# Binding an exposed strand of an F5/8 type C domain

An exposed β-strand poses a double problem for a binder. Its free backbone amides and carbonyls must exchange water for equally good hydrogen-bond partners, while the surrounding side chains, some oily and some charged, each need a compatible neighbor. Here the strand belongs to an F5/8 type C domain-containing protein from Tigriopus californicus, and its partner is a 68-residue minibinder. All structures and outcomes below are computed predictions, and none has been measured.

Target sequence: MCNGIQGMYWLPRSNSTISGYFIMDLGLHMQIQQFKMRNDYHDVKNSGSKDIEIKISNYTDSAWMSVVNVTLDDPLLFGHCDTPLEVIKIPHAIICRYVFLIAHTSYRKAAALRYFDVE

Starting binder: ELVDIFDRDGELVAEIEAEDAGLIIRKPDRTAVLRLKYRDEDGEPRERAFRYEIDEDGELDLVEELDV

Backbone model:
């Protein structure tokens, strides 16, 4: 267990395909300006998200607009609890309700994040 | 792909060879639902869904399997 705050995990996956994503419902349409995340290495699942894309929409299943494409550092390079907080700012504040995070690739067997939030 | 479902105690309660897996997190309610689509031994399409709560440490704790 880490000496710090634990974050959200993606639960399923073995090959970093379909299970390398989630949708976050913000509950209302809100203005967002940035995303925060921490990568995760789990020794049992051999996880580590690599190429991340974030899309936003006003709908759960359509009209996705891509707003972030980044490659995260391999979390294995840090101590288990020392994965850096990545802060990714959007050039212009955007109003949306749904955030769709996709890990297109992983460093090993699975993609995972131990923390993700939208502000 | 092969999906393992763990309960709050870390015990494996299901293992599913899923054709599709989708996780939806509801931030205001601090809940999440995982939906898995697979085929049974007769090749018929099936779906299972699991509801989770997000505790104060940000971890997903399995609460129940949903009827689909």
């Amino acid at each position: 267990m880490c000496n710090g705050i634990q974050g959200m995990y993606w639960l399923p996956r073995s090959n970093s395909t379909i299970s390398g994503y989630f949708i976050m419902d913000l509950g209302l349409h809100m203005q967002i300006q940035q995303f925060k995340m921490r990568n995760d290495y789990h020794d049992v699942k051999n996880s580590g998200s690599k190429d991340i894309e974030i899309k936003i929409s006003n709908y759960t299943d359509s009209a996705w607009m891509s707003v972030v494409n980044v490659t995260l550092d391999d979390p294995l390079l840090f101590g288990h609890c020392d994965t850096p907080l990545e802060v990714i700012k959007i050039p212009h504040a955007i109003i949306c309700r749904y955030v769709f995070l996709i890990a297109h690739t992983s460093y090993r067997k699975a993609a995972a994040l131990r923390y993700f939030d939208v502000e | 792909e092969l999906v393992d479902i763990f309960d709050r105690d870390g015990e494996l309660v299901a293992e599913i060879e899923a054709e599709d897996a989708g996780l939806i997190i509801r931030k205001p309610d601090r809940t999440a639902v995982l939906r898995l689509k697979y085929r049974d031994e007769d090749g018929e399409p099936r779906e299972r869904a699991f509801r989770y709560e997000i505790d104060e440490d940000g971890e997903l704790d399995l609460v129940e399997e949903l009827d689909v």

In the starting model, the binder's second strand and the loop after it run alongside the target's Tyr21 to Gly27. Each step makes substitutions in the best design so far and is judged against it.

## The paired strand and its loop

Step 1 combines L23K, R26H and L34S. The binder's Leu23 rests on the target's Phe22 and pairs through its backbone with the target's Ile23. Binder Arg26 forms a salt bridge with target Asp25, close to the like charge of target Arg97, while binder Leu34 has no lasting contact. Together the substitutions yield a far looser predicted binder and are dropped. No reliable bound arrangement emerges. A charge against an aromatic ring, a lost salt bridge or a disturbed fold could each be responsible.

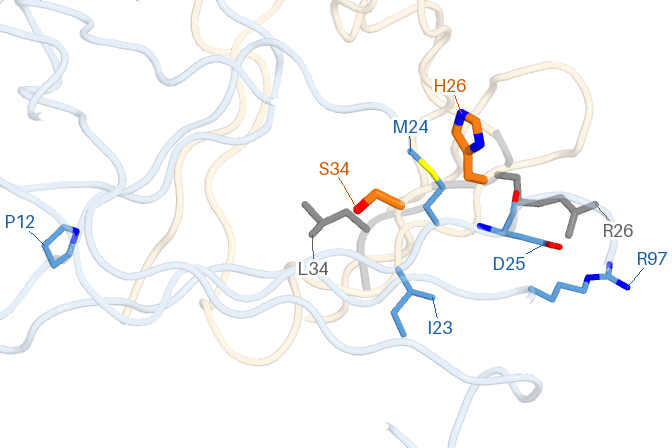
R26H and L34S, with the target's Ile23, Asp25 and Arg97; in the close-ups, old side chains are gray, new ones orange and target residues blue. Here and below, any dashes link polar atoms that lie close in one sampled model; the text follows the consensus of the predictions, so the two can differ.

Step 2 makes I25R and P28M. The binder's Ile25 lies against the target's Phe22 and Met24 and shares backbone hydrogen bonds with its Ile23 and Asp25, while binder Pro28 covers target Leu26 and Gly27. Carrying both changes, the design is probably a weaker binder, and it is set aside. The model cannot place it with confidence. Arginine may be costly to bury here, and losing proline may loosen the loop.

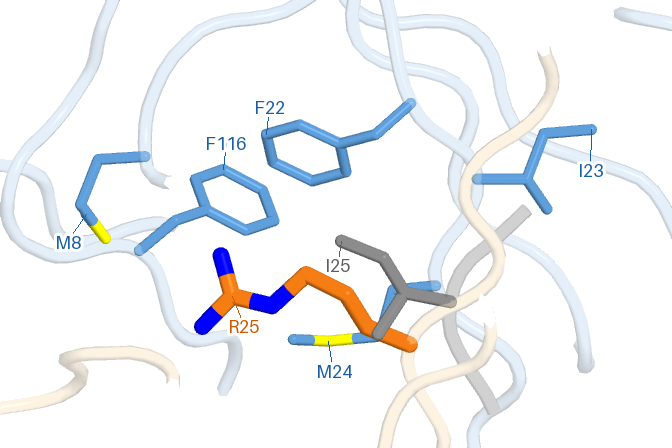
I25R, with the target's Phe22, Ile23 and Met24.

Step 3 pairs K27Y with E59S. The binder's Lys27 lies across the target's Met24 and Leu26, bonds backbone to backbone with its Asp25 and forms a salt bridge with its Asp117. Binder Glu59 has no regular partner. Predicted binding gets much worse, so neither change is kept. The docking is again uncertain. Tyrosine cannot supply the salt bridge, which makes K27Y the likelier cause, though it is not tested alone.

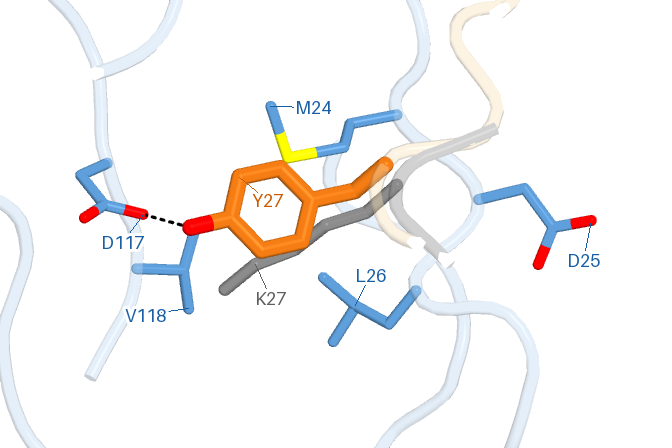
K27Y, with the target's Met24, Leu26 and Asp117.

## The flanks of the paired strand

Step 4 is L60F, in the binder's fifth strand, where Leu60 makes no consistent contact with the target. The result is probably a better binder, and it becomes the best design so far. Phe60 settles against the target's Met8, and the binder shifts its position. Aromatic rings associate well with methionine's polarizable sulfur, so the gain may come from this pairing, the new seating or both.

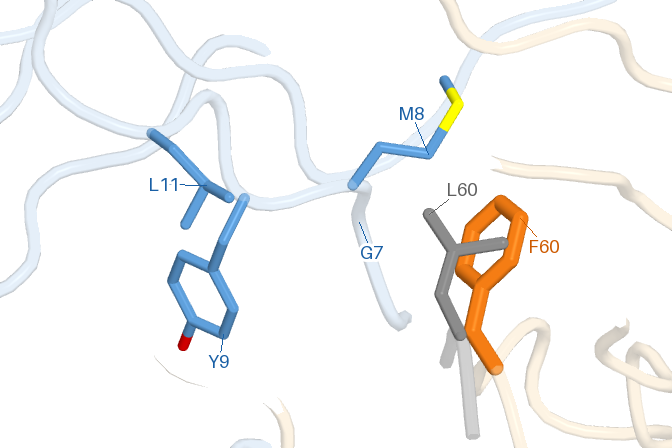
L60F, with the target's Gly7, Met8 and Tyr9.

Step 5 tries E1M with I25S. The binder's Glu1 leans on the target's Arg13 and hydrogen-bonds to the backbone of its Ser14, while binder Ile25 still covers target Phe22 and Met24. The variant is predicted to stick less well and is discarded. The binder moves, bringing its Met1 to the target's Ile18, Ser19 and Gly20. Binder Ser25 keeps the backbone pairing and the Phe22 contact but misses target Met24. Binder Leu23 gains a backbone bond to target Tyr21, while binder Lys27 loses a hydrogen bond it had been making to the backbone of target Val118. Serine may be too small and polar here, although E1M could contribute.

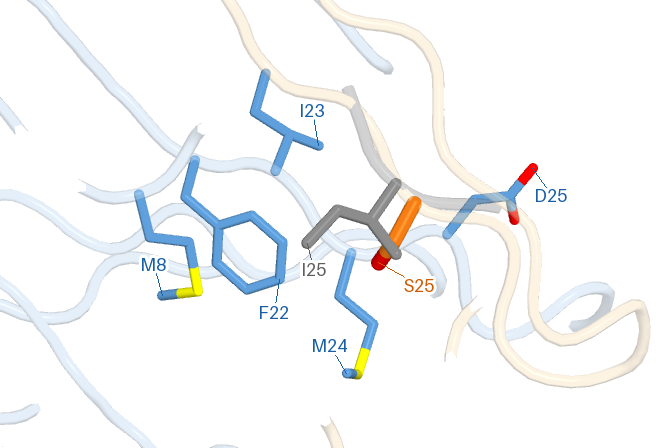
I25S, with the target's Phe22, Met24 and Asp25.

Step 6 brings L23I, D57E and E59I. The binder's Leu23 sits on the target's Phe22, binder Asp57 grazes target Gly4 and Gln6, and binder Glu59 now rests against target Met1 and Gln6. The set yields a looser predicted binder and is not retained. The binder's new Ile23 keeps its backbone bond but loses Phe22. Its Glu57 hydrogen-bonds to target Asn3, and its Ile59 only skims that region. Isoleucine branches closer to the backbone than leucine, so shape may explain part of the loss.

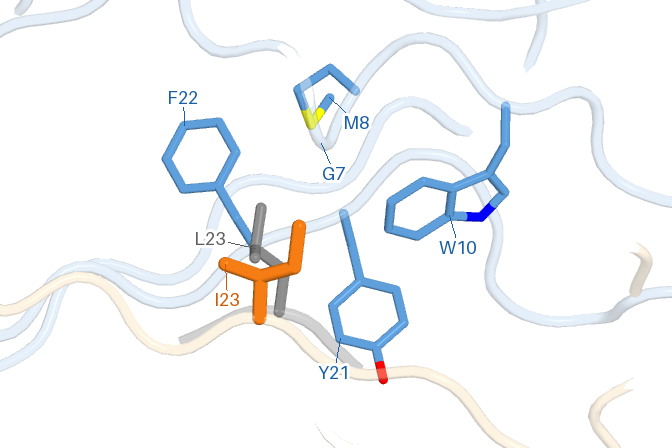
L23I, with the target's Met8, Tyr21 and Phe22.

Step 7 is E1D, shortening the binder glutamate that touches the target's Arg13 and the backbone of its Ser14. With aspartate, the design is probably a weaker binder, so Glu1 stays. Asp1 still lies against target Arg13 and bonds to that residue's backbone instead. Charge is conserved, and this small rearrangement does not clearly explain the result.

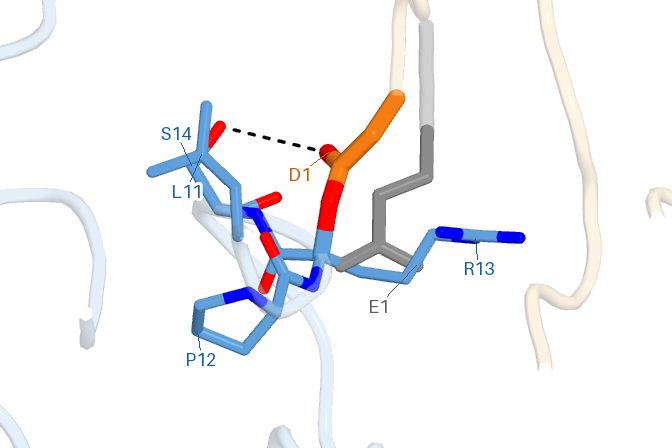
E1D, with the target's Arg13 and Ser14.

Step 8 makes A21W, where the binder's Ala21 now only brushes the target's Arg13 and Tyr21. Binding is expected to get worse, and the alanine remains. Trp21 reaches the target's Pro12 and Gly20 and makes a backbone hydrogen bond with its Tyr21, but the salt bridge between binder Arg26 and target Asp25 disappears. Bulk at one end of the strand may disturb contacts farther along it.

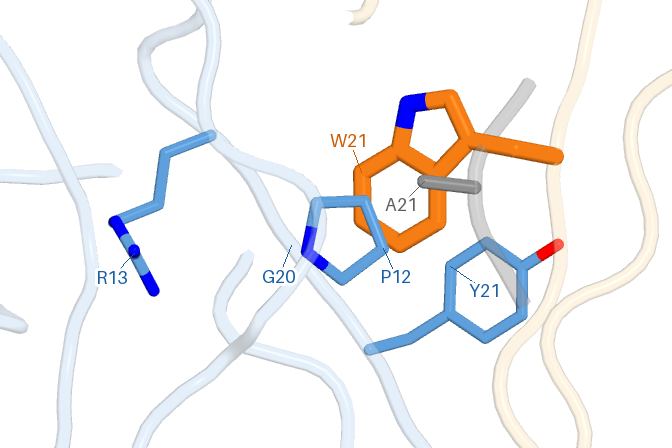
A21W, with the target's Pro12, Gly20 and Tyr21.

## The loop and the outer contacts

Step 9 is K27E, reversing the charge of the binder lysine that spans the target's Met24 and Leu26 and reaches its Asp117 and the backbone of Val118. This is probably a much worse binder, and it is rejected. No dependable complex is modelled. Glutamate would face the like charge of Asp117 and cannot donate lysine's side-chain hydrogen bond. As with tyrosine in step 3, the inference is that this position needs its positive charge.

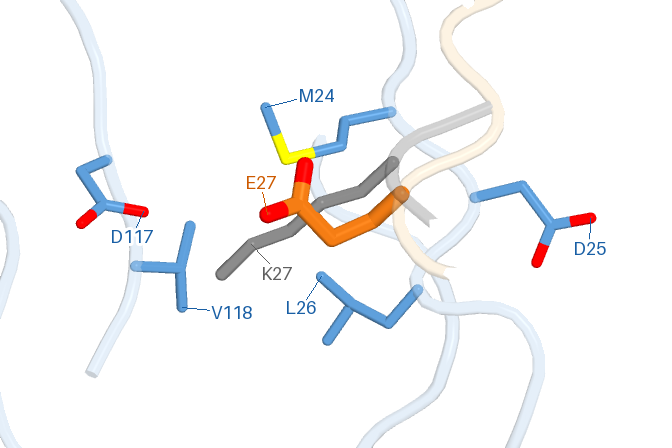
K27E, with the target's Leu26, Asp117 and Val118.

Step 10 combines V3A, A21L and E59D. In the binder, Val3 has no stable contact, Ala21 lightly meets target Arg13 and Tyr21, and Glu59 lies against target Met1 and Gln6. The variant is predicted to hold the target less well and goes no further. Its Ala3 still has no partner, its Leu21 makes a backbone hydrogen bond with target Tyr21, and its Asp59 just grazes target Ile5. Lost packing at position 59 may matter, or Ala21 may again be better left small.

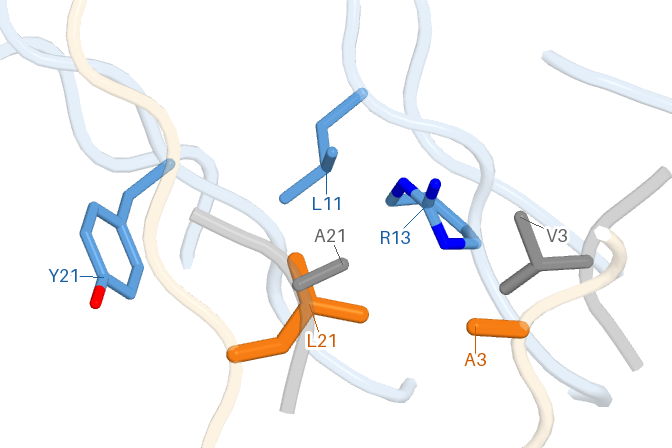
A21L and V3A, with the target's Leu11, Arg13 and Tyr21.

Step 11 joins E59R to F60L, replacing the binder residues that contact the target's Met1 and Gln6, and its Met8, respectively. The pair yields a looser predicted binder and is dropped. The binder shifts, and its Arg59 scarcely reaches target Gln6. Leu60 does touch target Met8, which suggests that any advantage of phenylalanine lies in the quality of that contact or the seating it encourages.

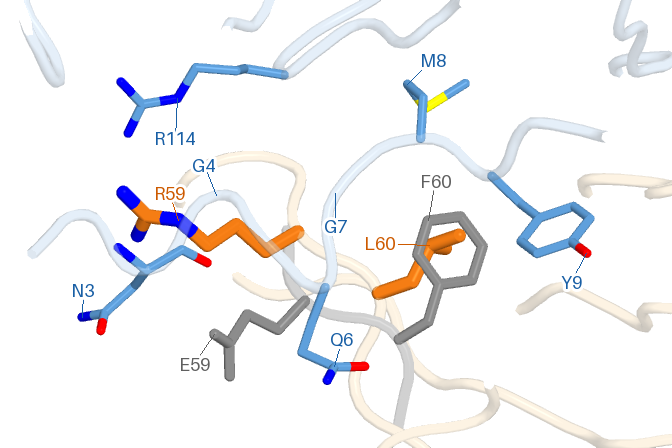
E59R and F60L, with the target's Gln6, Gly7 and Met8.

## The binder's first and fifth strands

Step 12 makes E1M and G58F. The binder's Glu1 contacts the target's Arg13 and Ser14, while binder Gly58 passes lightly by target Gln6 and Gly7. Carrying both, the design is probably a stronger binder, and it becomes the best design so far. In a shifted arrangement, binder Phe58 lies against the target's Arg114, Tyr115 and Phe116, and binder Leu23 gains contact with target Met8. Binder Met1 merely skims target Trp10, Leu11 and Arg13. A ring covering an aromatic surface is the more plausible source of the gain, though this step cannot separate the two substitutions.

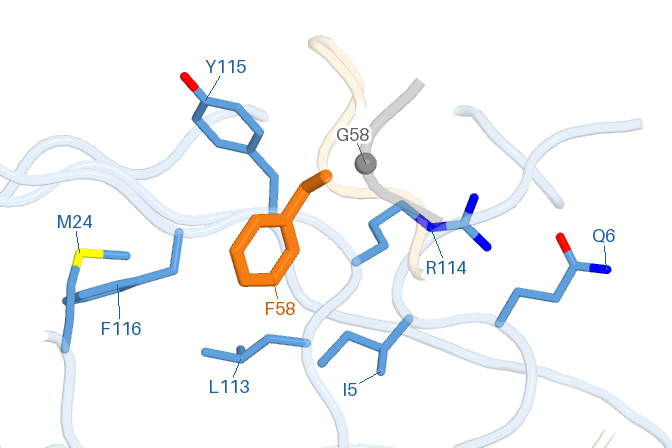
G58F, with the target's Arg114, Tyr115 and Phe116.

Step 13 tries L2Y, E17Q and I25M. The binder's Leu2 grazes target Leu11, its Glu17 forms a salt bridge with target Arg13, and its Ile25 covers target Phe22 and Met24. Predicted binding stays about where it was, and the changes are not adopted. Tyr2 and Gln17 find no steady partners, while Met25 reproduces isoleucine's contacts. Unless opposing effects cancel, that salt bridge is dispensable and position 25 accepts another sizeable nonpolar side chain.

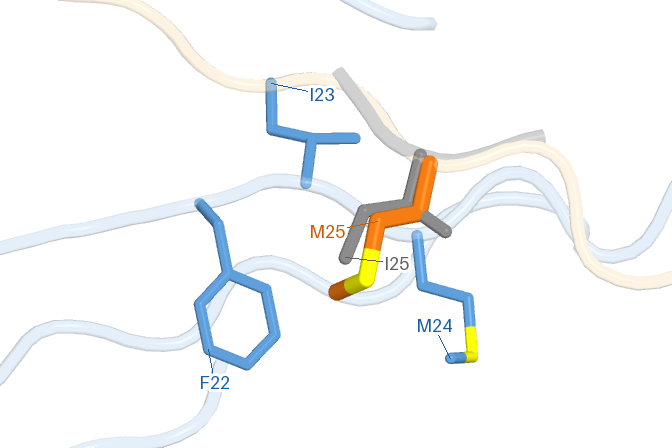
I25M, with the target's Phe22, Ile23 and Met24.

Step 14 brings F58I, E59D and D61R. The binder's Phe58 contacts the target's Arg114, Tyr115 and Phe116, its Glu59 rests on target Gln6, and its Asp61 has no regular contact. The result is probably a far worse binder and is discarded. Ile58 keeps target Tyr115 and Phe116 but loses Arg114, Asp59 hardly meets Gln6, and Arg61 gains nothing. A branched aliphatic group may be a poor replacement for a flat ring, though the other substitutions could share the blame.

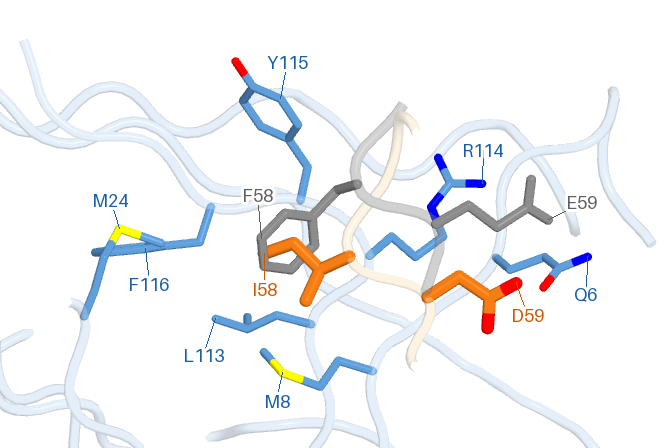
F58I and E59D, with the target's Gln6, Arg114, Tyr115 and Phe116.

Step 15 combines L2M, I54V and E59K. The binder's Leu2 brushes target Leu11, its Ile54 has no lasting contact, and its Glu59 lies against target Gln6. This variant is predicted to stick better and becomes the best design so far. Binder Met2 meets Leu11 more fully, Lys59 keeps Gln6, and Val54 remains without a partner. Binder Phe58 also extends its contacts to the target's Phe22 and Leu113. A snugger seat for the ring may explain the gain, which cannot be assigned to any one substitution.

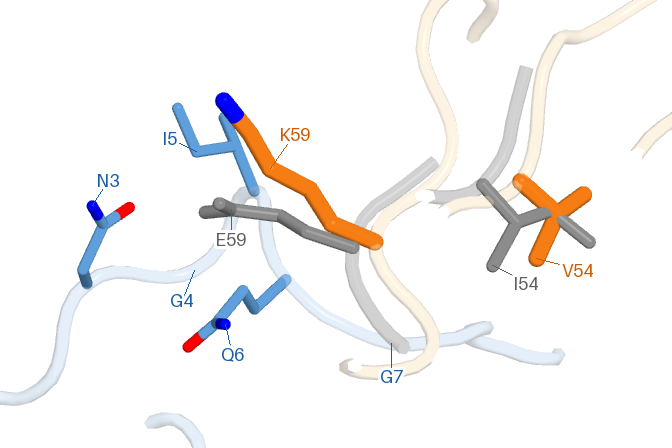
E59K and I54V, with the target's Ile5, Gln6 and Gly7.

## Where the fifth and second strands meet the target

Step 16 is F58A, removing the binder ring that now touches the target's Gly7, Phe22 and Leu113 through Phe116. It yields a far looser predicted binder, so Phe58 stays. Ala58 retains only target Tyr115, and a new hydrogen bond from binder Asp20 to target Tyr21 does not compensate. This lone substitution isolates the importance of the ring, which probably works by shielding a broad nonpolar surface from water.

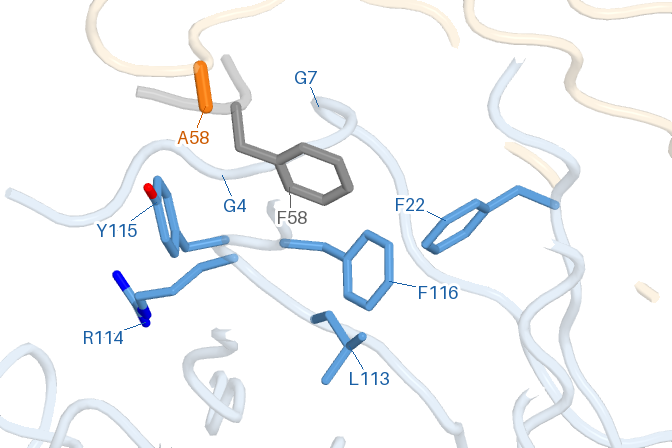
F58A, with the target's Phe22, Leu113, Tyr115 and Phe116.

Step 17 makes G22L, where the binder's Gly22 only just meets the target's Tyr21. With leucine, the design probably binds no differently, and the glycine is kept. Binder Leu22 rests on target Ile23, and binder Asp20 hydrogen-bonds to target Tyr21. The contacts do not show why these additions bring no benefit.

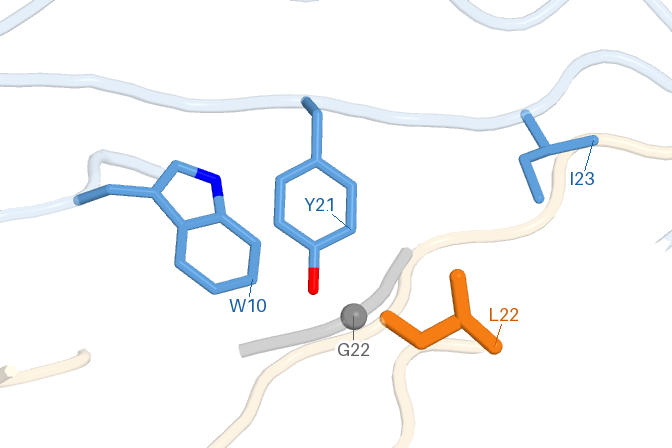
G22L, with the target's Tyr21 and Ile23.

Step 18 tries M2L, I24L and F58G. The binder's Met2 lies on target Leu11, its Ile24 grazes target Ile23, and its Phe58 occupies the patch around target Tyr115. Binding is expected to get much worse, and the set is rejected. Leu2 keeps Leu11 and Leu24 meets Ile23 more closely, while binder Leu34 and Phe60 pick up target Met8 and Ile5, respectively. Gly58, however, only skims target Arg114 and Tyr115. Given step 16, the missing ring is the likely main cause.

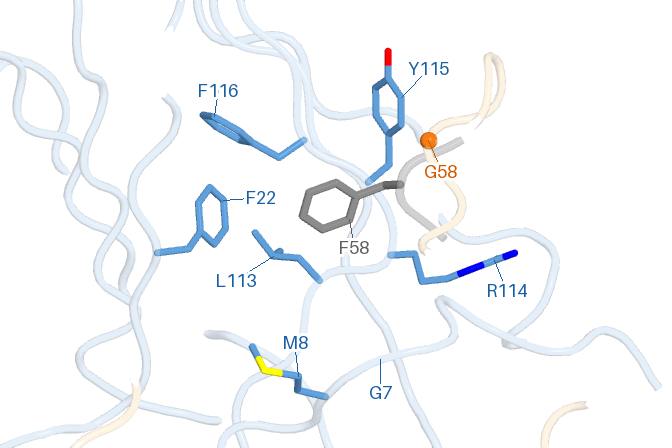
F58G, with the target's Phe22, Arg114, Tyr115 and Phe116.

## The assembled interface

The best design overall comes from step 15 and carries E1M, L2M, I54V, G58F, E59K and L60F. It is predicted to bind far better than the starting design, with a confidently modelled interface.

Final binder: MMVDIFDRDGELVAEIEAEDAGLIIRKPDRTAVLRLKYRDEDGEPRERAFRYEVDEDFKFDLVEELDV

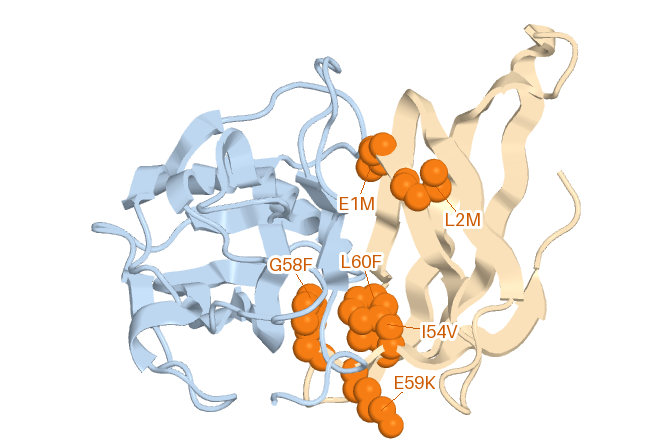
The whole final complex, with the target pale blue, the binder pale orange and the side chains that differ from the start as orange spheres.

The predictions favor a binder strand paired with the backbone of the target's Ile23 and Asp25. Along it, they favor leucine at binder position 23, against target Met8 and Phe22, and isoleucine or methionine at 25, over target Phe22 and Met24. Binder Lys27 supplies a positive charge for target Asp117 and a hydrogen bond to the backbone of Val118, with binder Pro28 covering target Leu26 and Gly27. Beside this strand, they strongly favor phenylalanine at binder position 58, on the surface formed by the target's Phe22 and Leu113 through Phe116.

Phenylalanine is also favored at binder position 60, although its contact with target Met8 is not prominent in the final model. At the rim, binder Met2 meets target Leu11, binder Lys59 meets target Gln6, and binder Asp4 forms a salt bridge with target Lys45, but none of these is tested alone.

The clearest changes to avoid in the binder are a negative charge at 27 and a small residue at 58. The predictions also disfavor tryptophan at 21, aspartate at 1 and, on less direct evidence, polar or charged side chains at 23 and 25.